# Designing a nanobody against an ABM domain-containing protein

The target is an ABM domain-containing protein from the Terrabacteria group.

Target sequence: MAIAIIADVPGQTKEGYEQTIRLLGDALKEAHGFIMHFSYPVEGGWHVVEVWESSRDAAEWFARHVHPNLPPDIKPERHVQELHTLIRR

Starting nanobody, numbered sequentially like the target: EVQLVESGGGLVQPGGSLRLSCAASGFNLDDYLMSWVRQAPGKGLEWVSYIVDLLDYTNYADSVKGRFTISRDNSKNTLYLQMNSLRAEDTASYYCAREDLLRSSDIVWGQGTLVTVSS

Backbone model:
Amino acid sequence: MAIAIIADVPGQTKEGYEQTIRLLGDALKEAHGFIMHFSYPVEGGWHVVEVWESSRDAAEWFARHVHPNLPPDIKPERHVQELHTLIRR
Amino acid sequence: EVQLVESGGGLVQPGGSLRLSCAASGFNLDDYLMSWVRQAPGKGLEWVSYIVDLLDYTNYADSVKGRFTISRDNSKNTLYLQMNSLRAEDTASYYCAREDLLRSSDIVWGQGTLVTVSS
Repeated sequence: MAIAIIADVPGQTKEGYEQTIRLLGDALKEAHGFIMHFSYPVEGGWHVVEVWESSRDAAEWFARHVHPNLPPDIKPERHVQELHTLIRR
Repeated sequence: EVQLVESGGGLVQPGGSLRLSCAASGFNLDDYLMSWVRQAPGKGLEWVSYIVDLLDYTNYADSVKGRFTISRDNSKNTLYLQMNSLRAEDTASYYCAREDLLRSSDIVWGQGTLVTVSS
């Protein structure tokens, strides 16, 4: 079942976000089950939304690529939402 | 009640080996990302290794790859770190941690076990 992951990243800056995309963006485009990623600044940080074909596909991406690039004491502020409808162009 | 209790630390000479244990209670190890994290004196936290059982996946920091092995025994609900070819740079407090990859949840930490590598 397709999911959306909504993450708040307190303290993230434009430059910090763009550096992360330079590091991981190409691998993300090739990740199994990846559908889309978009982001925008918010007061005090950054907001990221991703859509995946399954929670298992997203979990595998985070385990392989995201987790090793986070400080060990950082707790991601993520909300996972199962999608009822997904319409693409 | 969720708890993690580390053991197996101690003083060891360079080149030596130690096996760390992390006994988990109040939850099932294989439902979570389980990790070893270390903190050298006066330094920040550094992840060492982690295992995600549901994905059949393990990973290691480059500094320990080939020397350390993470494993688990689900019948004892216990996580292990086998540390071989120890170096002075491995001196640290070693912590076991539990986390969820996707959902927001608190990280559960153990109290740590000290490993000292010295001549």

All structures and outcomes here are a model's predictions, not laboratory measurements.

## S105P+D106Y+I107L

Q: With the starting nanobody as the reference, what does S105P+D106Y+I107L do in CDR3?

A: It brings a large predicted loss. In the reference, binder I107 rests against target D73, binder S105 grazes target K75, and binder D106 has no stable partner. The variant cannot be placed reliably. Proline restricts the backbone and may distort the loop, though any of these mutations could contribute.

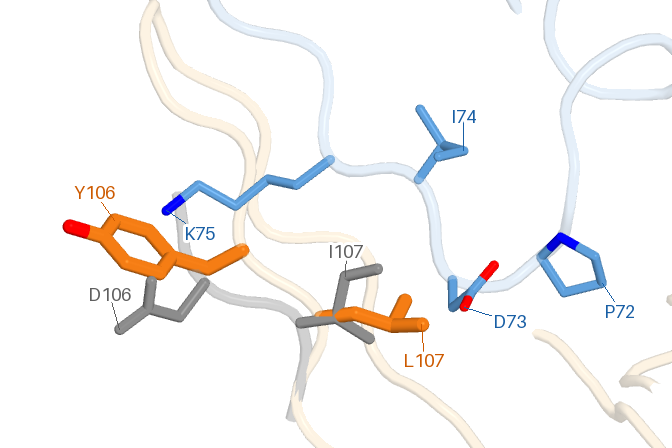
I107L and D106Y, overlaid on the reference pose near target D73 and K75, with old side chains gray, new ones orange and target residues blue. Dashes in these pictures mark polar contacts in a single prediction; only those that persist from model to model count as bonds in the text.

## L33H+Y50W+Y57Q

Q: How does L33H+Y50W+Y57Q fare in CDR1 and CDR2?

A: Predicted affinity is much lower. The original residues cover target A63, R64, H67 and P68, with binder Y50 hydrogen-bonding to the A63 backbone. No dependable binding mode remains. Tryptophan is bulkier and lacks tyrosine's hydroxyl, while histidine and glutamine add polarity, so both shape and chemistry may be mismatched.

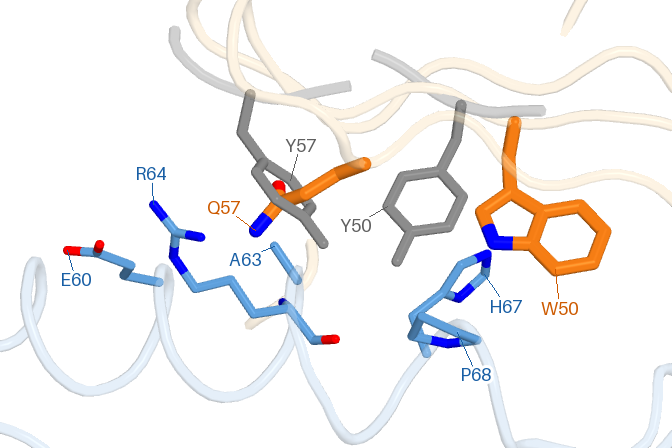
Y50W and Y57Q beside target A63, R64, H67 and P68.

## L55N+L101I+S104N

Q: What follows from L55N+L101I+S104N?

A: The variant is far inferior by the score, and its placement is uncertain. Binder L55 in CDR2 had covered target R56 and A59. In CDR3, L101 lay against target A59, F62 and A63, and S104 hydrogen-bonded with target E77 and R78. Branching near the backbone at 101 or a larger residue at 104 may disturb this fit.

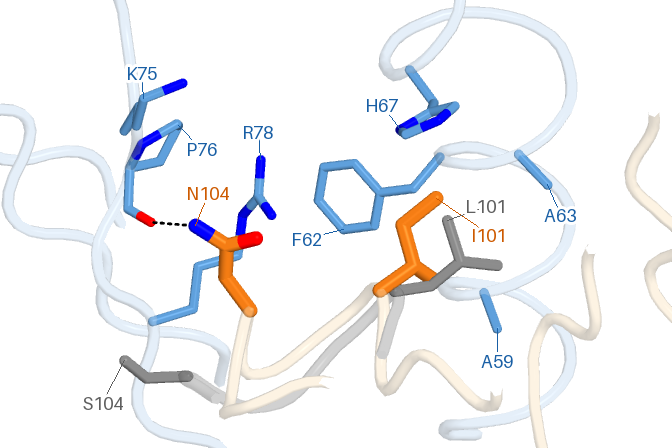
L101I and S104N near target A59, F62, A63 and R78.

## L54E+L55I+D106E

Q: What is the effect of L54E+L55I+D106E?

A: It is a predicted gain, and this variant becomes the reference. In CDR2, E54 keeps the backbone hydrogen bond to target R56, while I55 extends its packing from target R56 and A59 to E60. In CDR3, the longer E106 just reaches target K75. Broader helix coverage and acids near basic residues plausibly outweigh binder Y50's lost packing against target A63.

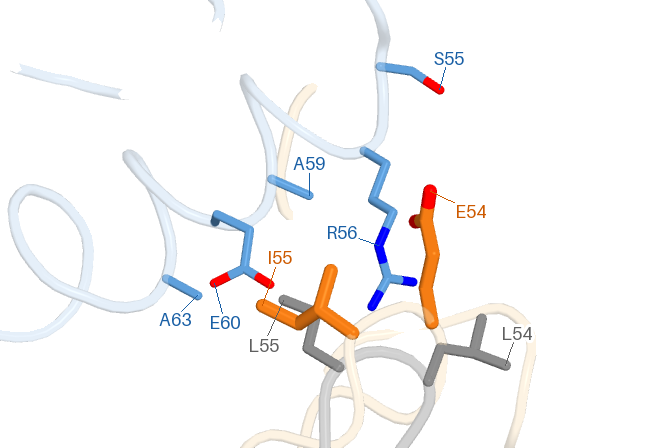
L55I and L54E beside target R56, A59 and E60.

## N28T+I55L+E106D

Q: What happens with N28T+I55L+E106D, which restores two starting residues?

A: Predicted affinity is lower. Binder L55 touches only target E60, giving up R56 and A59, and D106 falls short of target K75. Binder L45 and S104 also lose packing against target D73 and E77, respectively. Position 28 in CDR1 makes no lasting contact either way, so the reversions are the likelier cause.

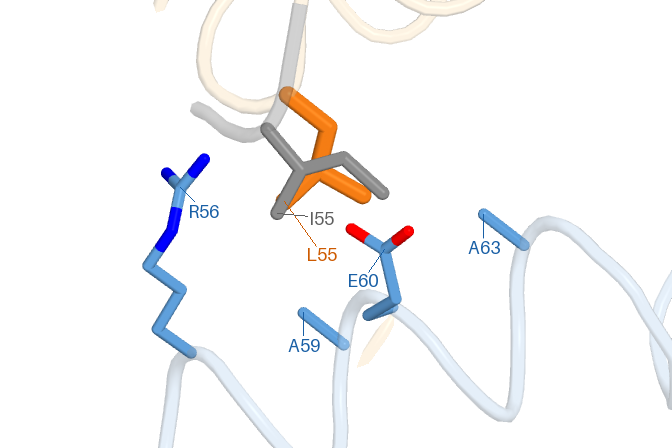
I55L beside target R56, A59 and E60.

## Y50S+V52L+L101E

Q: How does Y50S+V52L+L101E compare with the reference?

A: It is predicted to destabilize the complex. Binder S50 loses the hydrogen bond to target A63 and only brushes H67, while L52, like valine, scarcely meets A63. Binder E101 keeps target A59, F62 and the bond to R78 but loses A63, and a charge probably suits this nonpolar patch poorly. Binder W47 picks up target H67, but I55, L102 and R103 all shed contacts.

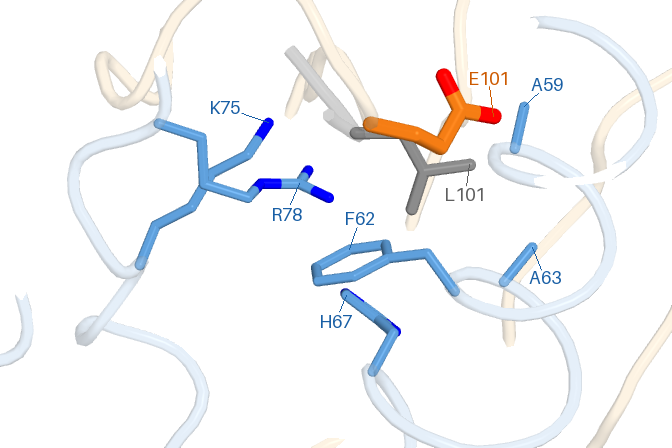
L101E near target A59, F62, A63 and R78.

## L29I+D53S+E99R

Q: What does L29I+D53S+E99R do across the CDRs?

A: Predicted affinity is higher, so these mutations join the reference. Binder E99 only skimmed target H67, whereas R99 lies against it and hydrogen-bonds to the backbone of target P72 and I74. Arginine's long chain and hydrogen-bond donors suit such loop carbonyls. Binder S104 loses some packing against target R78. Positions 29 and 53 have no stable contacts before or after, making R99 the likely, though unisolated, cause.

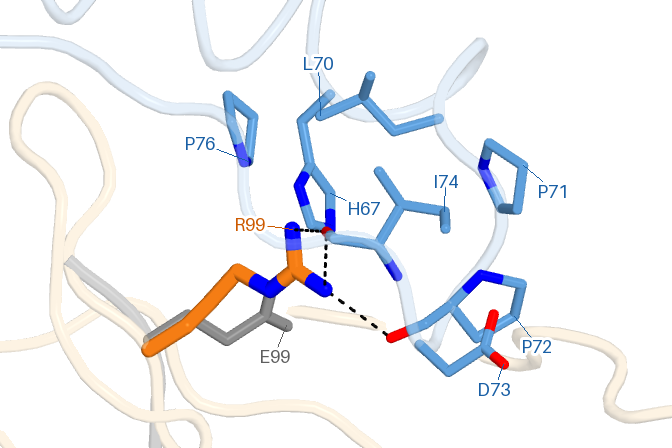
E99R beside target H67, P72 and I74.

## Y50S+L102V+R103Y

Q: How does Y50S+L102V+R103Y perform?

A: The result is a large predicted loss, with no reliable docking. Besides Y50's contacts, the mutations affect binder L102 against target A58 and F62, and binder R103 against target V80. An earlier variant with S50 still docked, which suggests that the shorter valine or the rigid tyrosine in CDR3 adds to the damage.

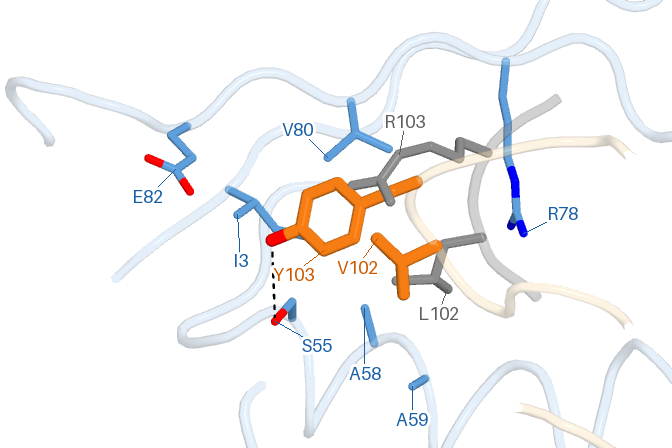
L102V and R103Y near target S55, A58, A59 and V80.

## Y50H+L102V+E106F

Q: What comes of Y50H+L102V+E106F?

A: This variant is far inferior by the score and has no well-defined position. In the reference, binder E106 now forms a salt bridge with target K75, which phenylalanine cannot make. Binder H50 may be too short to reach the target A63 backbone, and V102 offers less surface to target A58 and F62.

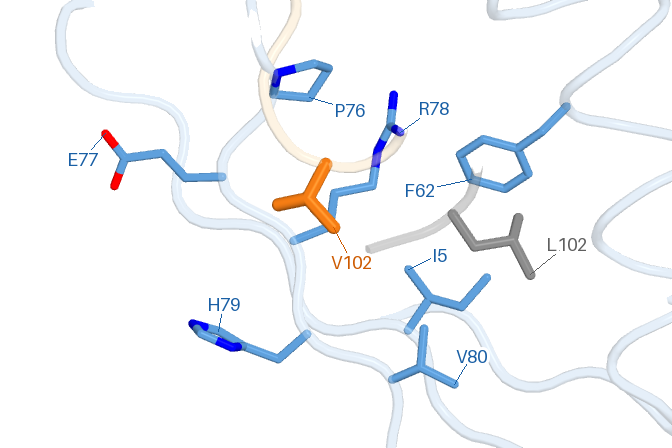
L102V, overlaid on the reference pose near target F62, R78 and V80.

## I55V+Y57V+L101T

Q: What is the effect of the smaller side chains in I55V+Y57V+L101T?

A: Predicted affinity is lower. Both valines keep their predecessors' target partners, though presumably with less surface. Binder T101 holds target A59, F62 and R78 but loses A63, which binder V52 now contacts. Binder S104 also loses its hydrogen bonds to the target R78 backbone, suggesting that CDR3 sits less snugly.

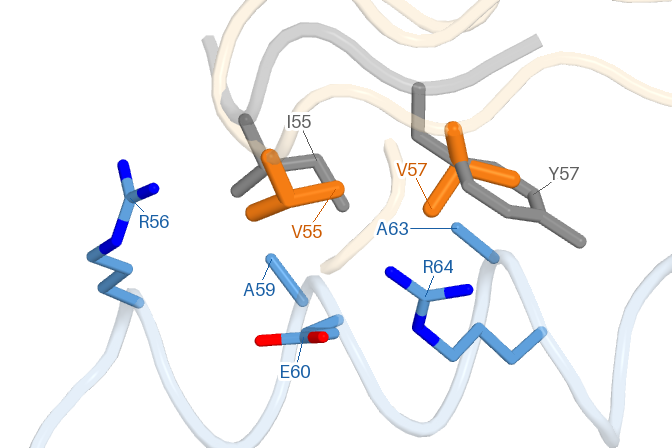
I55V and Y57V beside target R56, A59, E60, A63 and R64.

## L33F+S104E+I107T

Q: How does L33F+S104E+I107T fare?

A: It is predicted to destabilize the complex severely, leaving the arrangement unresolved. In the reference, binder S104 hydrogen-bonds to the backbone of target P76 and R78, where glutamate may be too large and cannot replace a hydroxyl donor. Binder F33 may crowd target H67, and T107 offers less nonpolar surface to target D73 and K75.

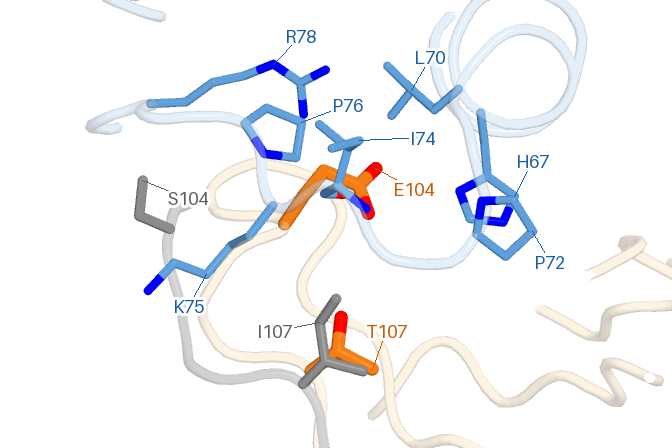
S104E and I107T, overlaid on the reference pose near target K75, P76 and R78.

## Y50F+S104H+I107G

Q: What does Y50F+S104H+I107G do?

A: Predicted affinity is much lower, and no convincing complex emerges. Binder F50 lacks the hydroxyl that presumably bonds to target A63. Binder H104 puts a ring where serine fitted against the target backbone, and G107 removes the side chain that covered target D73 and K75. Their separate effects are unknown.

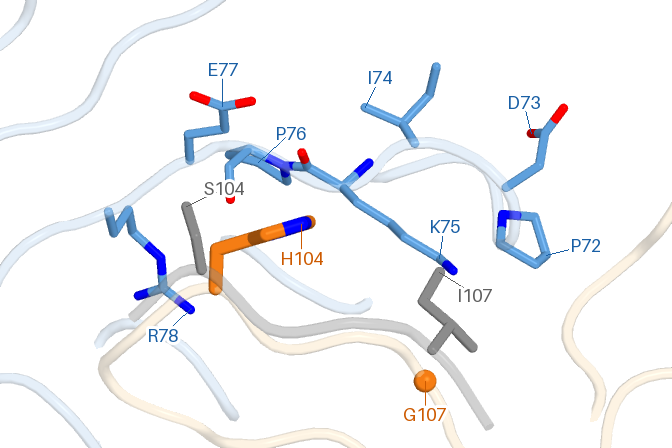
S104H and I107G near target D73, K75, P76 and R78.

## L33Q+Y57F+R103Y

Q: How does L33Q+Y57F+R103Y compare?

A: It gives a large predicted loss. Binder Q33 trades packing for a hydrogen bond to target H67, F57 still covers target A63 and R64, and Y103 still meets target V80. However, binder L101 loses target F62 and A63, and S104 loses its bond to target P76. The cost may therefore lie in a shift of CDR3.

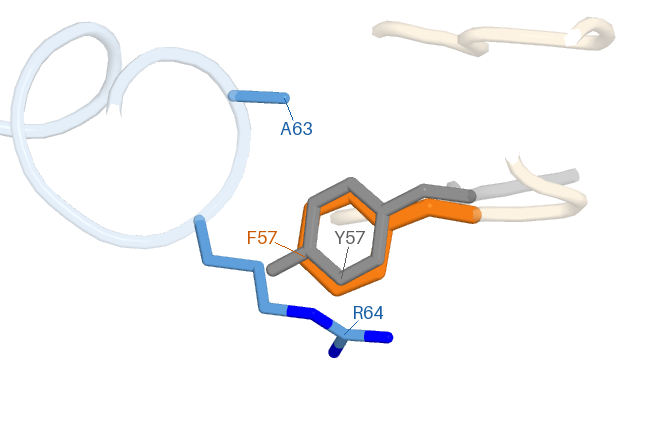
Y57F beside target A63 and R64.

## R99L+L101M+S105R

Q: What follows from R99L+L101M+S105R in CDR3?

A: By the score it is far inferior, with no trustworthy orientation. Leucine cannot reproduce binder R99's hydrogen bonds to target P72 and I74. Flexible M101 may fit the patch around target F62 less well, and R105 could be repelled by target K75, which serine only grazed.

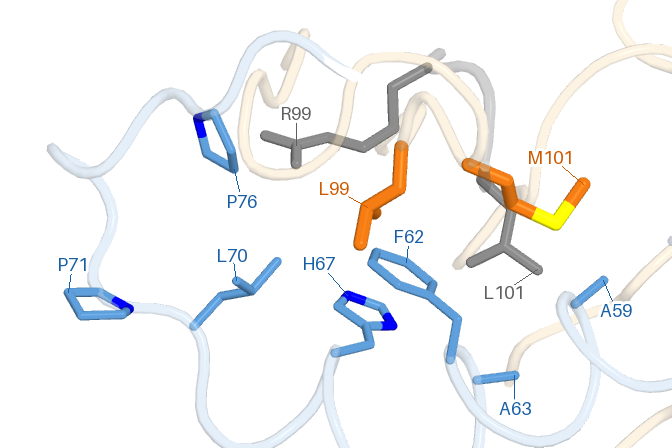
L101M and R99L near target F62, A63, H67 and P71.

## V52M+Y57E+S105D

Q: What happens with V52M+Y57E+S105D?

A: Predicted affinity is far lower, and docking is uncertain. Binder V52 and S105 made only glancing contacts, while Y57 covered target A63 and R64. The new acids could in principle pair with target R64 and K75, but losing the ring or crowding A63 with methionine may matter more.

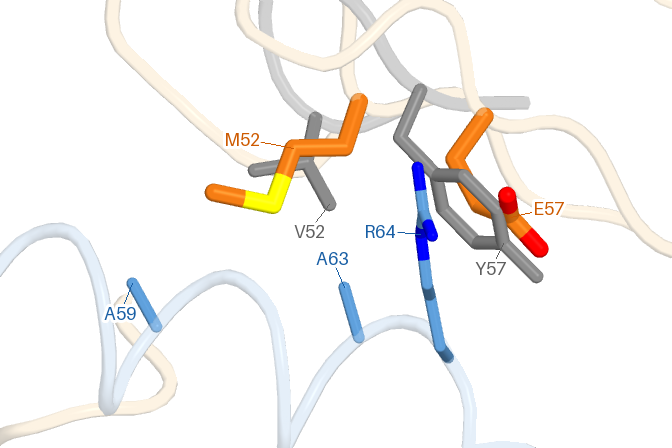
Y57E and V52M near target A59, A63 and R64.

## L33R+I55L+Y57I

Q: How does L33R+I55L+Y57I perform?

A: A large predicted loss results, without a credible binding mode. The replaced residues lined the target helices from R56 to H67. Other variants still docked with leucine at 55 or valine at 57, so suspicion falls on binder R33, which brings a long, charged side chain to target H67, near binder R99.

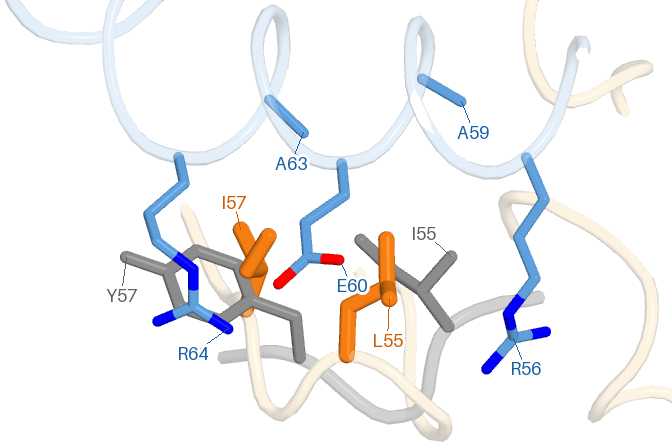
I55L and Y57I beside target R56, A59, E60, A63 and R64.

## Y50Q+L101T+L102P

Q: What is the outcome of Y50Q+L101T+L102P?

A: It is predicted to destabilize the complex greatly, and the nanobody has no clear placement. Binder Q50 removes the ring from target H67, while T101 and P102 shrink the leucine pair around target F62. Proline may also bend CDR3 beside the backbone bond from binder 101 to target R78.

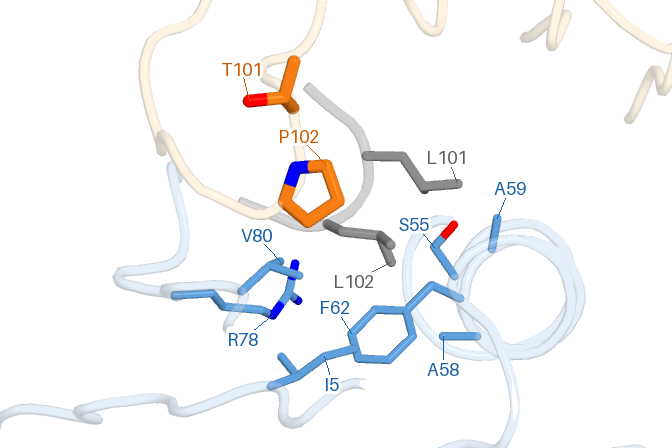
L102P and L101T, overlaid on the reference pose near target A58, A59, F62 and R78.

## I55T+L102I+R103K

Q: What does I55T+L102I+R103K do?

A: The variant is far inferior by the score and cannot be positioned with confidence. Binder T55 adds polarity where isoleucine covered target R56, A59 and E60. Binder I102 and K103 preserve chemical class but alter the shapes facing target A58, F62 and V80. The old contacts alone do not explain so large a drop.

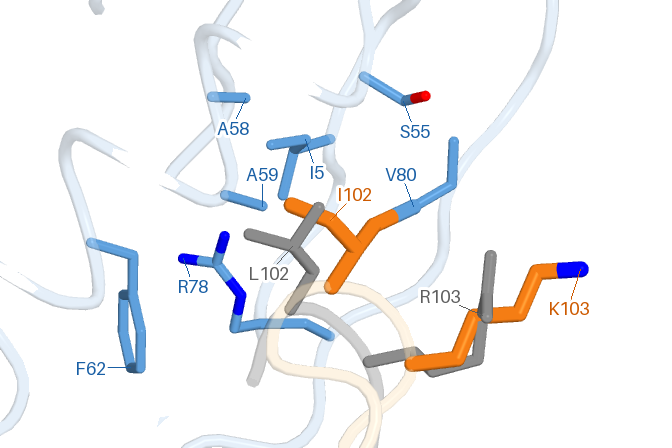
L102I and R103K near target A58, F62 and V80.

## What the target wants from a binder

The best design carries L29I+D53S+L54E+L55I+E99R+D106E. It is far superior to the start by the score, and its predicted interface is moderately confident.

Final sequence: EVQLVESGGGLVQPGGSLRLSCAASGFNIDDYLMSWVRQAPGKGLEWVSYIVSEIDYTNYADSVKGRFTISRDNSKNTLYLQMNSLRAEDTASYYCARRDLLRSSEIVWGQGTLVTVSS

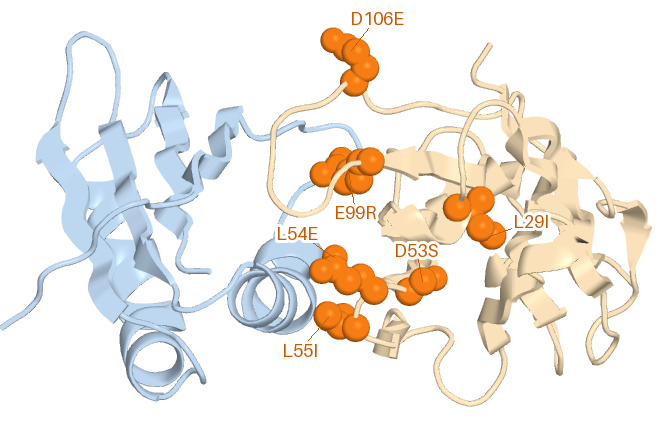
The whole final complex, with the target pale blue, the binder pale orange and side chains that differ from the start as orange spheres.

Because mutations always came in groups, each preference is an inference. Along the target helices, the predictions favor nonpolar and aromatic coverage: binder L101 and L102 around target F62, I55 against target R56, A59 and E60, Y57 over target A63 and R64, and L33 at target H67. Binder Y50 adds both a ring and a hydrogen bond, and E54 bonds to target R56 through its backbone.

Along the target's loop and strand, they favor well-placed polar groups: binder R99 for the backbone of target P72 and I74, a small S104 for target P76 and R78, and the long acid E106 for target K75. Binder R103 covers target V80, and I107 covers target D73 and K75. Framework residues V37, L45, W47 and W109, never varied, hold the target's P68, P72 and D73.

The predictions argue against shrinking or reshaping the CDR3 leucines, adding charge at 101, enlarging 104, removing the tyrosines at 50 and 57, or putting proline into CDR3.